Substitutions in a minibinder against a cyanobacterial leucine-binding domain

The starting design is a 71-residue minibinder that lays a four-stranded sheet and a helix against a mostly helical face of its target, a leucine-binding protein domain-containing protein from Cyanophyceae. All structures and binding outcomes here are computed predictions, not measurements.

Target: MEAKYLADYLRNEAGQKQAVVFYNPNSPFTSSLRQEFETRFKEKGGTVVNVKEFNLSKKNFNVEKAITEVNQQAGETALVLLPDGQVTDSLFHAIDLVKVNNGDNWIVGSWSLYGPKSLAIADLKPFDKFVLFSPWLGLSSPNQEFIQNARDLWGGEVSARTALTYDAARAHRQALAMQDKPTRIGMKETLMASNFSAEGATGTIKFEPNGNRWNPPGLLVQVVPCSNRHYGLAFVPIESPYCR

Starting binder: DEPEEFLSAISFPAGDEIGTVRLYRLGENRFRLKLFLRDEDGNEEEKARLVITDVYAPGSQELQFAKAMQN

Residues numbered above 71 are the target's, and lower numbers are the binder's unless marked otherwise. Ile10, Phe12, Val21, Leu23 and Leu33 on the sheet cover the target helix around Ala168 and His172. The binder's helix runs past Tyr166 toward Trp154. Each mutant is built on the running best and compared with it.

D39T+Y56K+G59N changes Tyr56, which rests on Ala177, and two residues that only graze the target, Asp39 at Gln86 and Gly59 at Tyr166 and Arg170. The predicted call is no difference. None of the replacements makes firm contact, and Glu62 loses its salt bridge to Arg170, so that bridge and the tyrosine's contact appear dispensable.

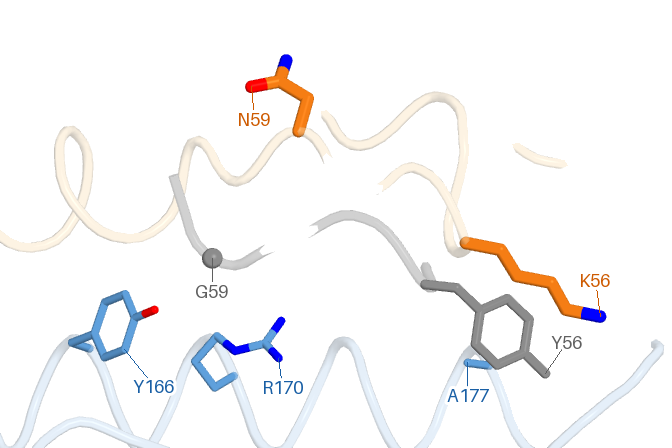
Y56K and G59N near Tyr166, Arg170 and Ala177, with old side chains gray, new ones orange and target residues blue. Throughout, dashed lines are the polar contacts of just the one model drawn; only those that persist from model to model count as bonds in the text.

In F6L+I10V, Phe6 lies against Arg184, and Ile10 sits among Ala168, His172, Leu191 and Phe207. With these substitutions, predicted affinity holds. Leu6 still meets Arg184, and Val10 gives up only Leu191, suggesting that a smaller branched side chain fills this largely hydrophobic pocket adequately.

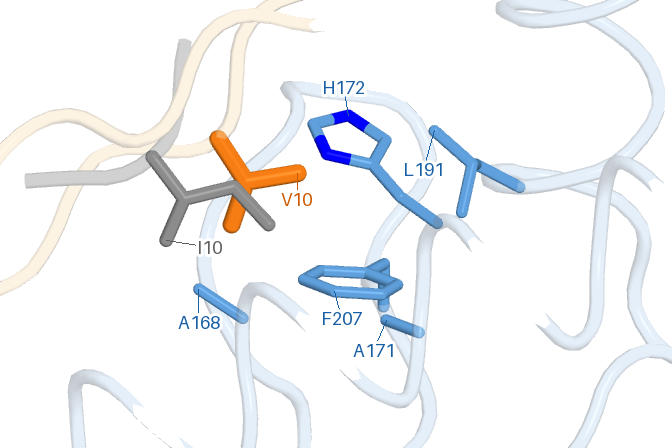
I10V with Ala168, Ala171, His172, Leu191 and Phe207.

L35A+V55D+E62W replaces Leu35 at Thr165, Val55 at Leu176 and Ala177, and Glu62, which lies along Tyr166 and Ala169 and pairs with Arg170 and Arg173. The result is an equally good binder in the model. Ala35 and Asp55 largely lose contact, while Trp62 covers the same residues as the glutamate. Its broad ring may make up for the lost salt bridges.

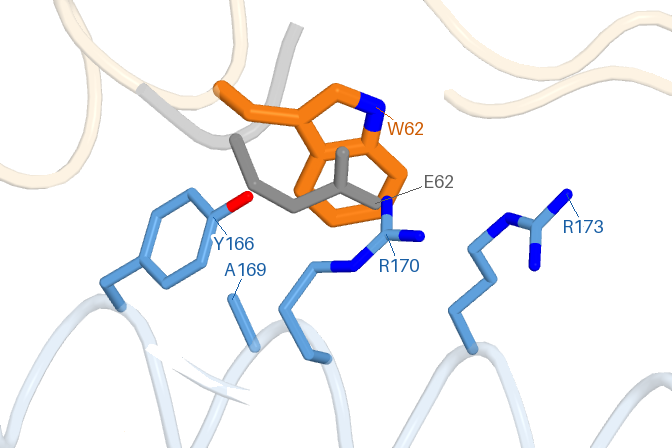
E62W with Tyr166, Ala169, Arg170 and Arg173.

E17Q+E40Y+G59Y alters Glu17, salt-bridged to Arg161, along with the lightly engaged Glu40, near Gln86, and Gly59. Predicted affinity is higher, and this mutant becomes the running best. Gln17 gives up the bridge, and Tyr59 lies against Tyr166 and Arg170. Tyr40 reaches the target's Ser27 and Pro28 and hydrogen-bonds to Asp84 and, through its backbone, Gln86. The added contact may help, but no single substitution can be credited.

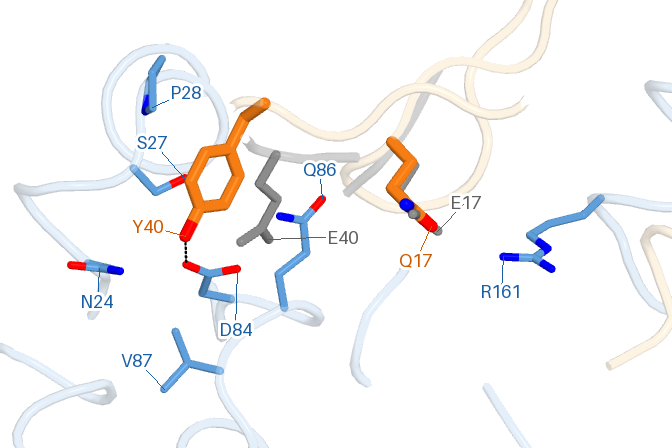
E40Y and E17Q near the target's Pro28, Asp84, Gln86 and Arg161, with the old binder laid onto the new pose.

G15A+D39K changes Gly15, which skims Trp111, Arg161 and the target's Phe29, and Asp39 beside Gln86. The mutant is predicted to engage the target as strongly as the running best. Ala15 settles against Trp111, Lys39 makes no lasting contact, and Tyr40 loses its hydrogen bonds, which therefore seem not to be essential.

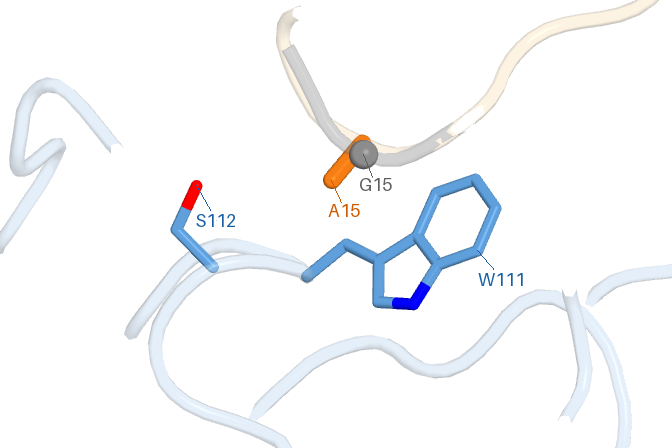
G15A with Trp111 and Ser112.

I10E+F12Y+L23K replaces the pocket residue Ile10, Phe12 against Leu164, Thr165 and Ala168, and Leu23 against His172, Leu176 and Met187. We would expect far weaker binding, and the model finds no reliable placement for the mutant. Burying charges in a hydrophobic patch is the likely problem, since they must shed water to fit, though the three effects cannot be separated.

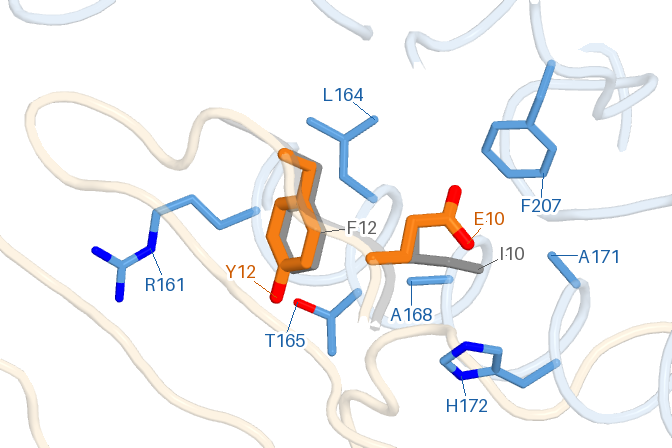
I10E and F12Y near Leu164, Ala168, His172 and Phe207, with the mutant laid onto the earlier design's pose.

P13E+A57G+E62A changes Pro13 at Trp111, Ala57, whose backbone bonds to Arg173, and Glu62, still paired with that arginine. The predicted call is worse. Gly57 keeps the backbone bond, but Ala62 touches only Tyr166, and Glu13 comes close to the target's like-charged Glu2. Since tryptophan was tolerated at 62, lost bulk may matter more than lost charge, and repulsion at 13 could also contribute.

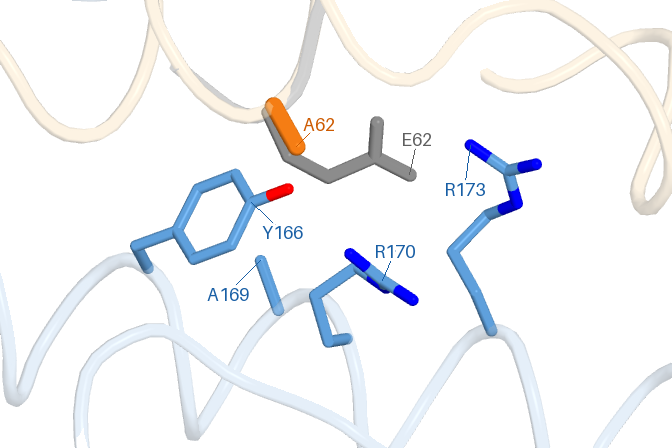
E62A with Tyr166, Ala169, Arg170 and Arg173.

I10F+D39T returns to Ile10 in its pocket and Asp39 at the rim. Predicted affinity falls. Phe10 keeps Ala168 and Phe207 but loses His172 and Leu191, and Ser8 no longer rests against His172. Thr39 hardly engages and appeared earlier in a neutral mutant, so a ring too large for the pocket is the likelier cause.

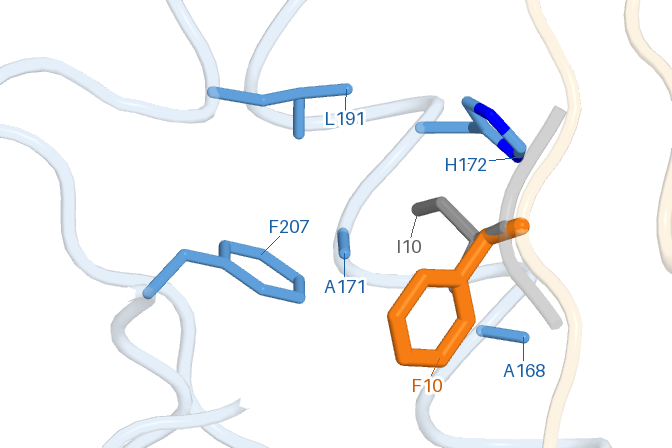
I10F with Ala168, Ala171, His172, Leu191 and Phe207.

F31L+Y40N shrinks Phe31, which touches Leu176 and Pro182, and Tyr40, which spans the target's Pro28, Asp84 and Gln86. The modelled binder is just as good. Leu31 retains only Leu176, and Asn40 only Gln86. This casts doubt on Tyr40 as the sole source of the earlier gain.

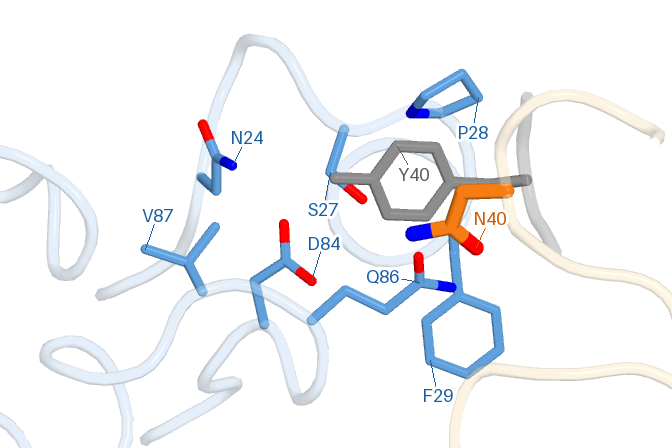
Y40N near the target's Ser27, Pro28, Phe29, Asp84 and Gln86.

A14E+Q64W enlarges Ala14, against Arg161, and Gln64, against Leu153. Predicted affinity is similar to the running best's. Glu14 adds a salt bridge to Arg161 and a hydrogen bond to Thr165, while Trp64 finds no new partner. The new bonds may only repay the cost of drawing polar groups out of water.

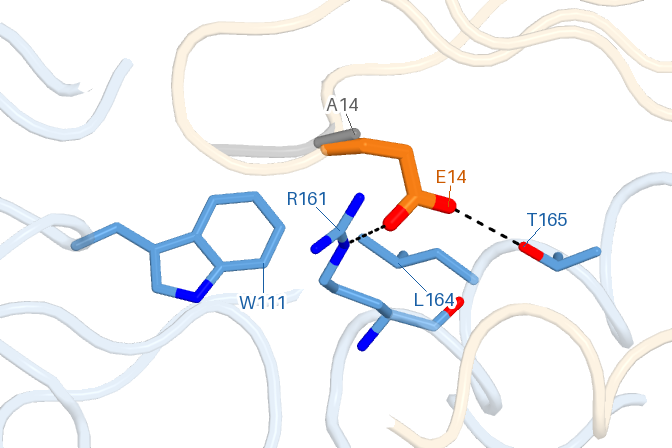
A14E with Trp111, Arg161, Leu164 and Thr165.

A14Q+L37Q again changes Ala14 at Arg161, together with Leu37, which brushes the same arginine. The mutant binds as strongly as the running best in the model. Gln14 hydrogen-bonds with Arg161, and Gln37 stays marginal. Position 14 seems to accept polar side chains without rewarding them.

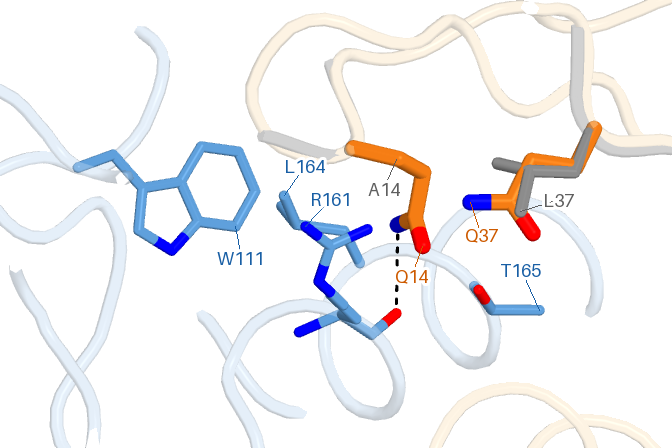
A14Q and L37Q with Trp111, Arg161, Leu164 and Thr165.

G15A+D54I replaces Gly15 near Trp111 and Asp54, now only just touching Arg173. Binding is expected to be on par with the running best's. Ala15 again meets Trp111. Ile54 takes up Leu176 and Ala177 as Val55 and Tyr56 release them, so the loop apparently trades contacts without gaining any.

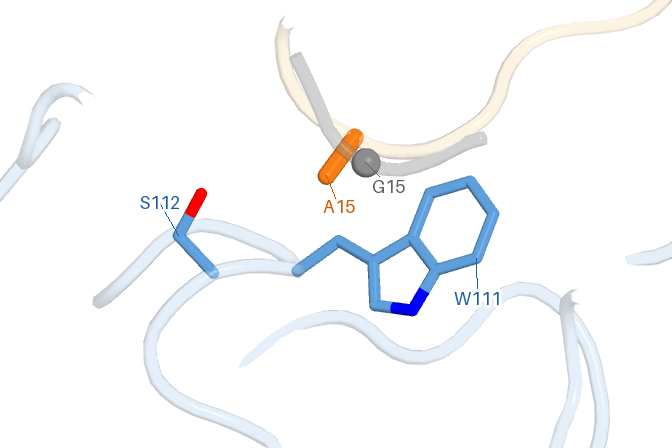
G15A beside Trp111 and Ser112.

I10F+N71D changes the pocket's Ile10 and the terminal Asn71, which grazes Arg161. The predicted call is worse. Asp71 gains a salt bridge to Arg161, but Phe10 again loses His172 and Leu191. The same result with a different companion substitution strengthens the inference that phenylalanine fits poorly here.

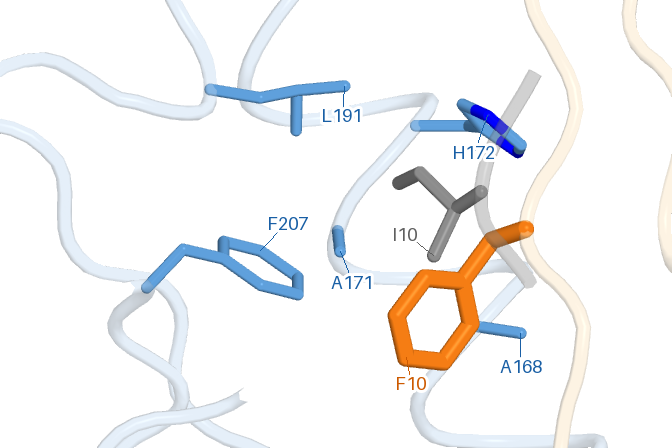
I10F among Ala168, His172, Leu191 and Phe207.

F31V+A57E alters Phe31, at Leu176 and Pro182, and Ala57, backbone-bonded to Arg173. Predicted affinity holds. Val31 keeps Leu176, as leucine did, so an aromatic ring seems unnecessary. Glu57 forms no salt bridge with Arg173, and Asp54 supplies a backbone bond in its place.

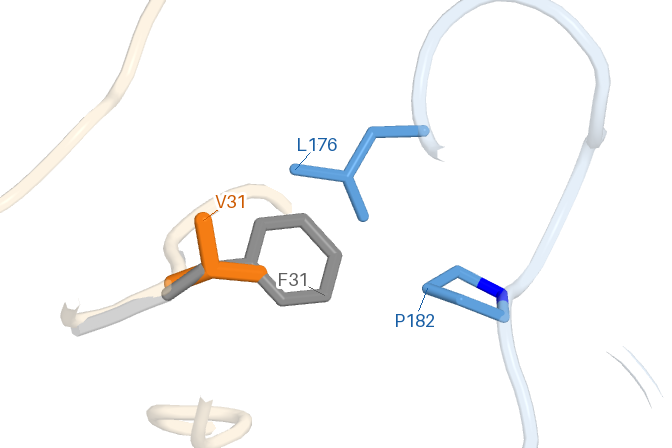
F31V with Leu176 and Pro182.

G15K+Q70N changes Gly15, near Trp111, and Gln70, which touches Trp154 and Val158 and hydrogen-bonds to Glu157, Ser159 and Thr162. The result is a stronger predicted binder and the new running best. Lys15 lies along Trp111 and Ser112 and bonds to the backbone of Tyr114, beyond the reach of alanine. Asn70 loses Val158 but keeps its hydrogen-bond partners and adds a further bond to Ser159, as does the backbone of Met69. Either the longer lysine or the shorter amide could explain the gain.

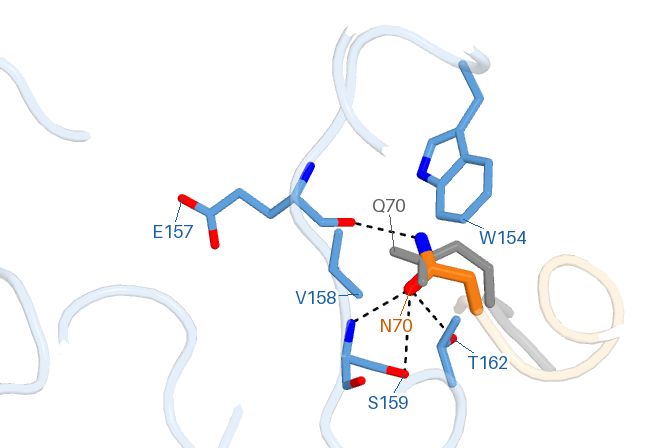
Q70N with Trp154, Glu157, Val158, Ser159 and Thr162.

V21I+I52Q+N71W replaces Val21 at Ala168, Ile52 at Arg173, and Asn71, loosely near Ser159 and Arg161. Modelled affinity is similar. Ile21 spreads onto Thr165, Ala169 and His172, and Trp71 reaches Pro116 and Ser159, while Gln52 slips from Arg173 and Phe65 leaves Thr165. Gains and losses may cancel, but the contacts do not settle this.

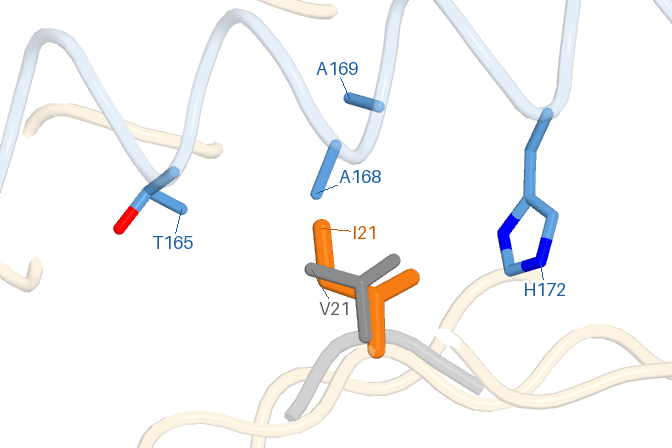
V21I with Thr165, Ala168, Ala169 and His172.

K67M+N71K changes Lys67, against Trp154, and the loosely held Asn71. The mutant is predicted to bind as strongly as the running best. Met67 keeps Trp154 and adds Thr162, suggesting that the lysine's hydrocarbon stem matters more than its charge. Lys71 makes no stable contact.

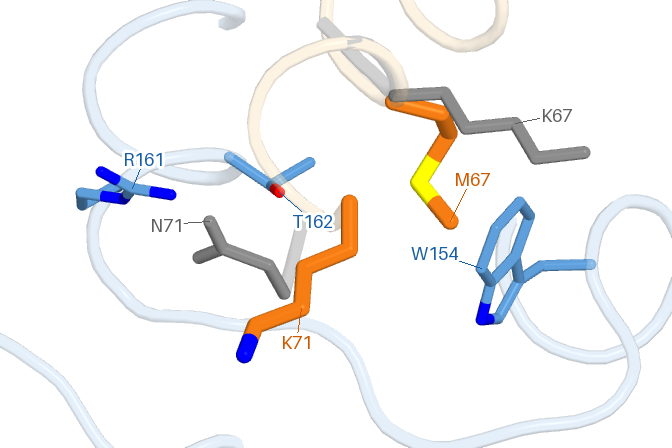
K67M and N71K with Trp154, Arg161 and Thr162.

The best design overall carries G15K+E17Q+E40Y+G59Y+Q70N. It is predicted to bind far better than the start, with a confidently modelled interface.

Final binder: DEPEEFLSAISFPAKDQIGTVRLYRLGENRFRLKLFLRDYDGNEEEKARLVITDVYAPYSQELQFAKAMNN

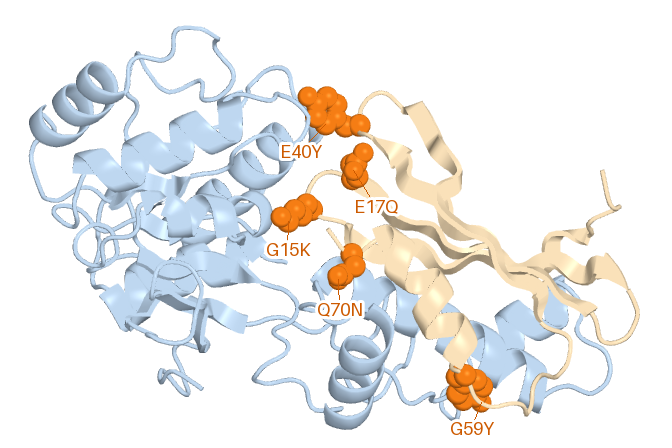
The final complex, with the target pale blue, the binder pale orange and side chains that differ from the start as orange spheres.

The predictions favor a hydrophobic sheet over the target's Ala168, His172 and Leu176. Position 10 suits isoleucine or valine, and Phe12 and Leu23 are best kept, although they were only changed together with Ile10. Smaller aliphatic residues suffice at 31. Position 62 appears to need a side chain large enough to reach Ala169 and Arg173, charged or not. Leu63, Phe65 and Ala66 also line the interface but remain untested.

The predicted gains come from the edges, in groups of substitutions: Lys15 along Trp111 together with Asn70 in the Glu157 to Ser159 loop, and tyrosines at 40 and 59 together with Gln17. Extra polar bonds to Arg161 bring no evident benefit. The predictions argue against phenylalanine at 10, against charges in the hydrophobic patch around 10 and 23, and, less firmly, against alanine at 62 or an acid at 13 near the target's Glu2.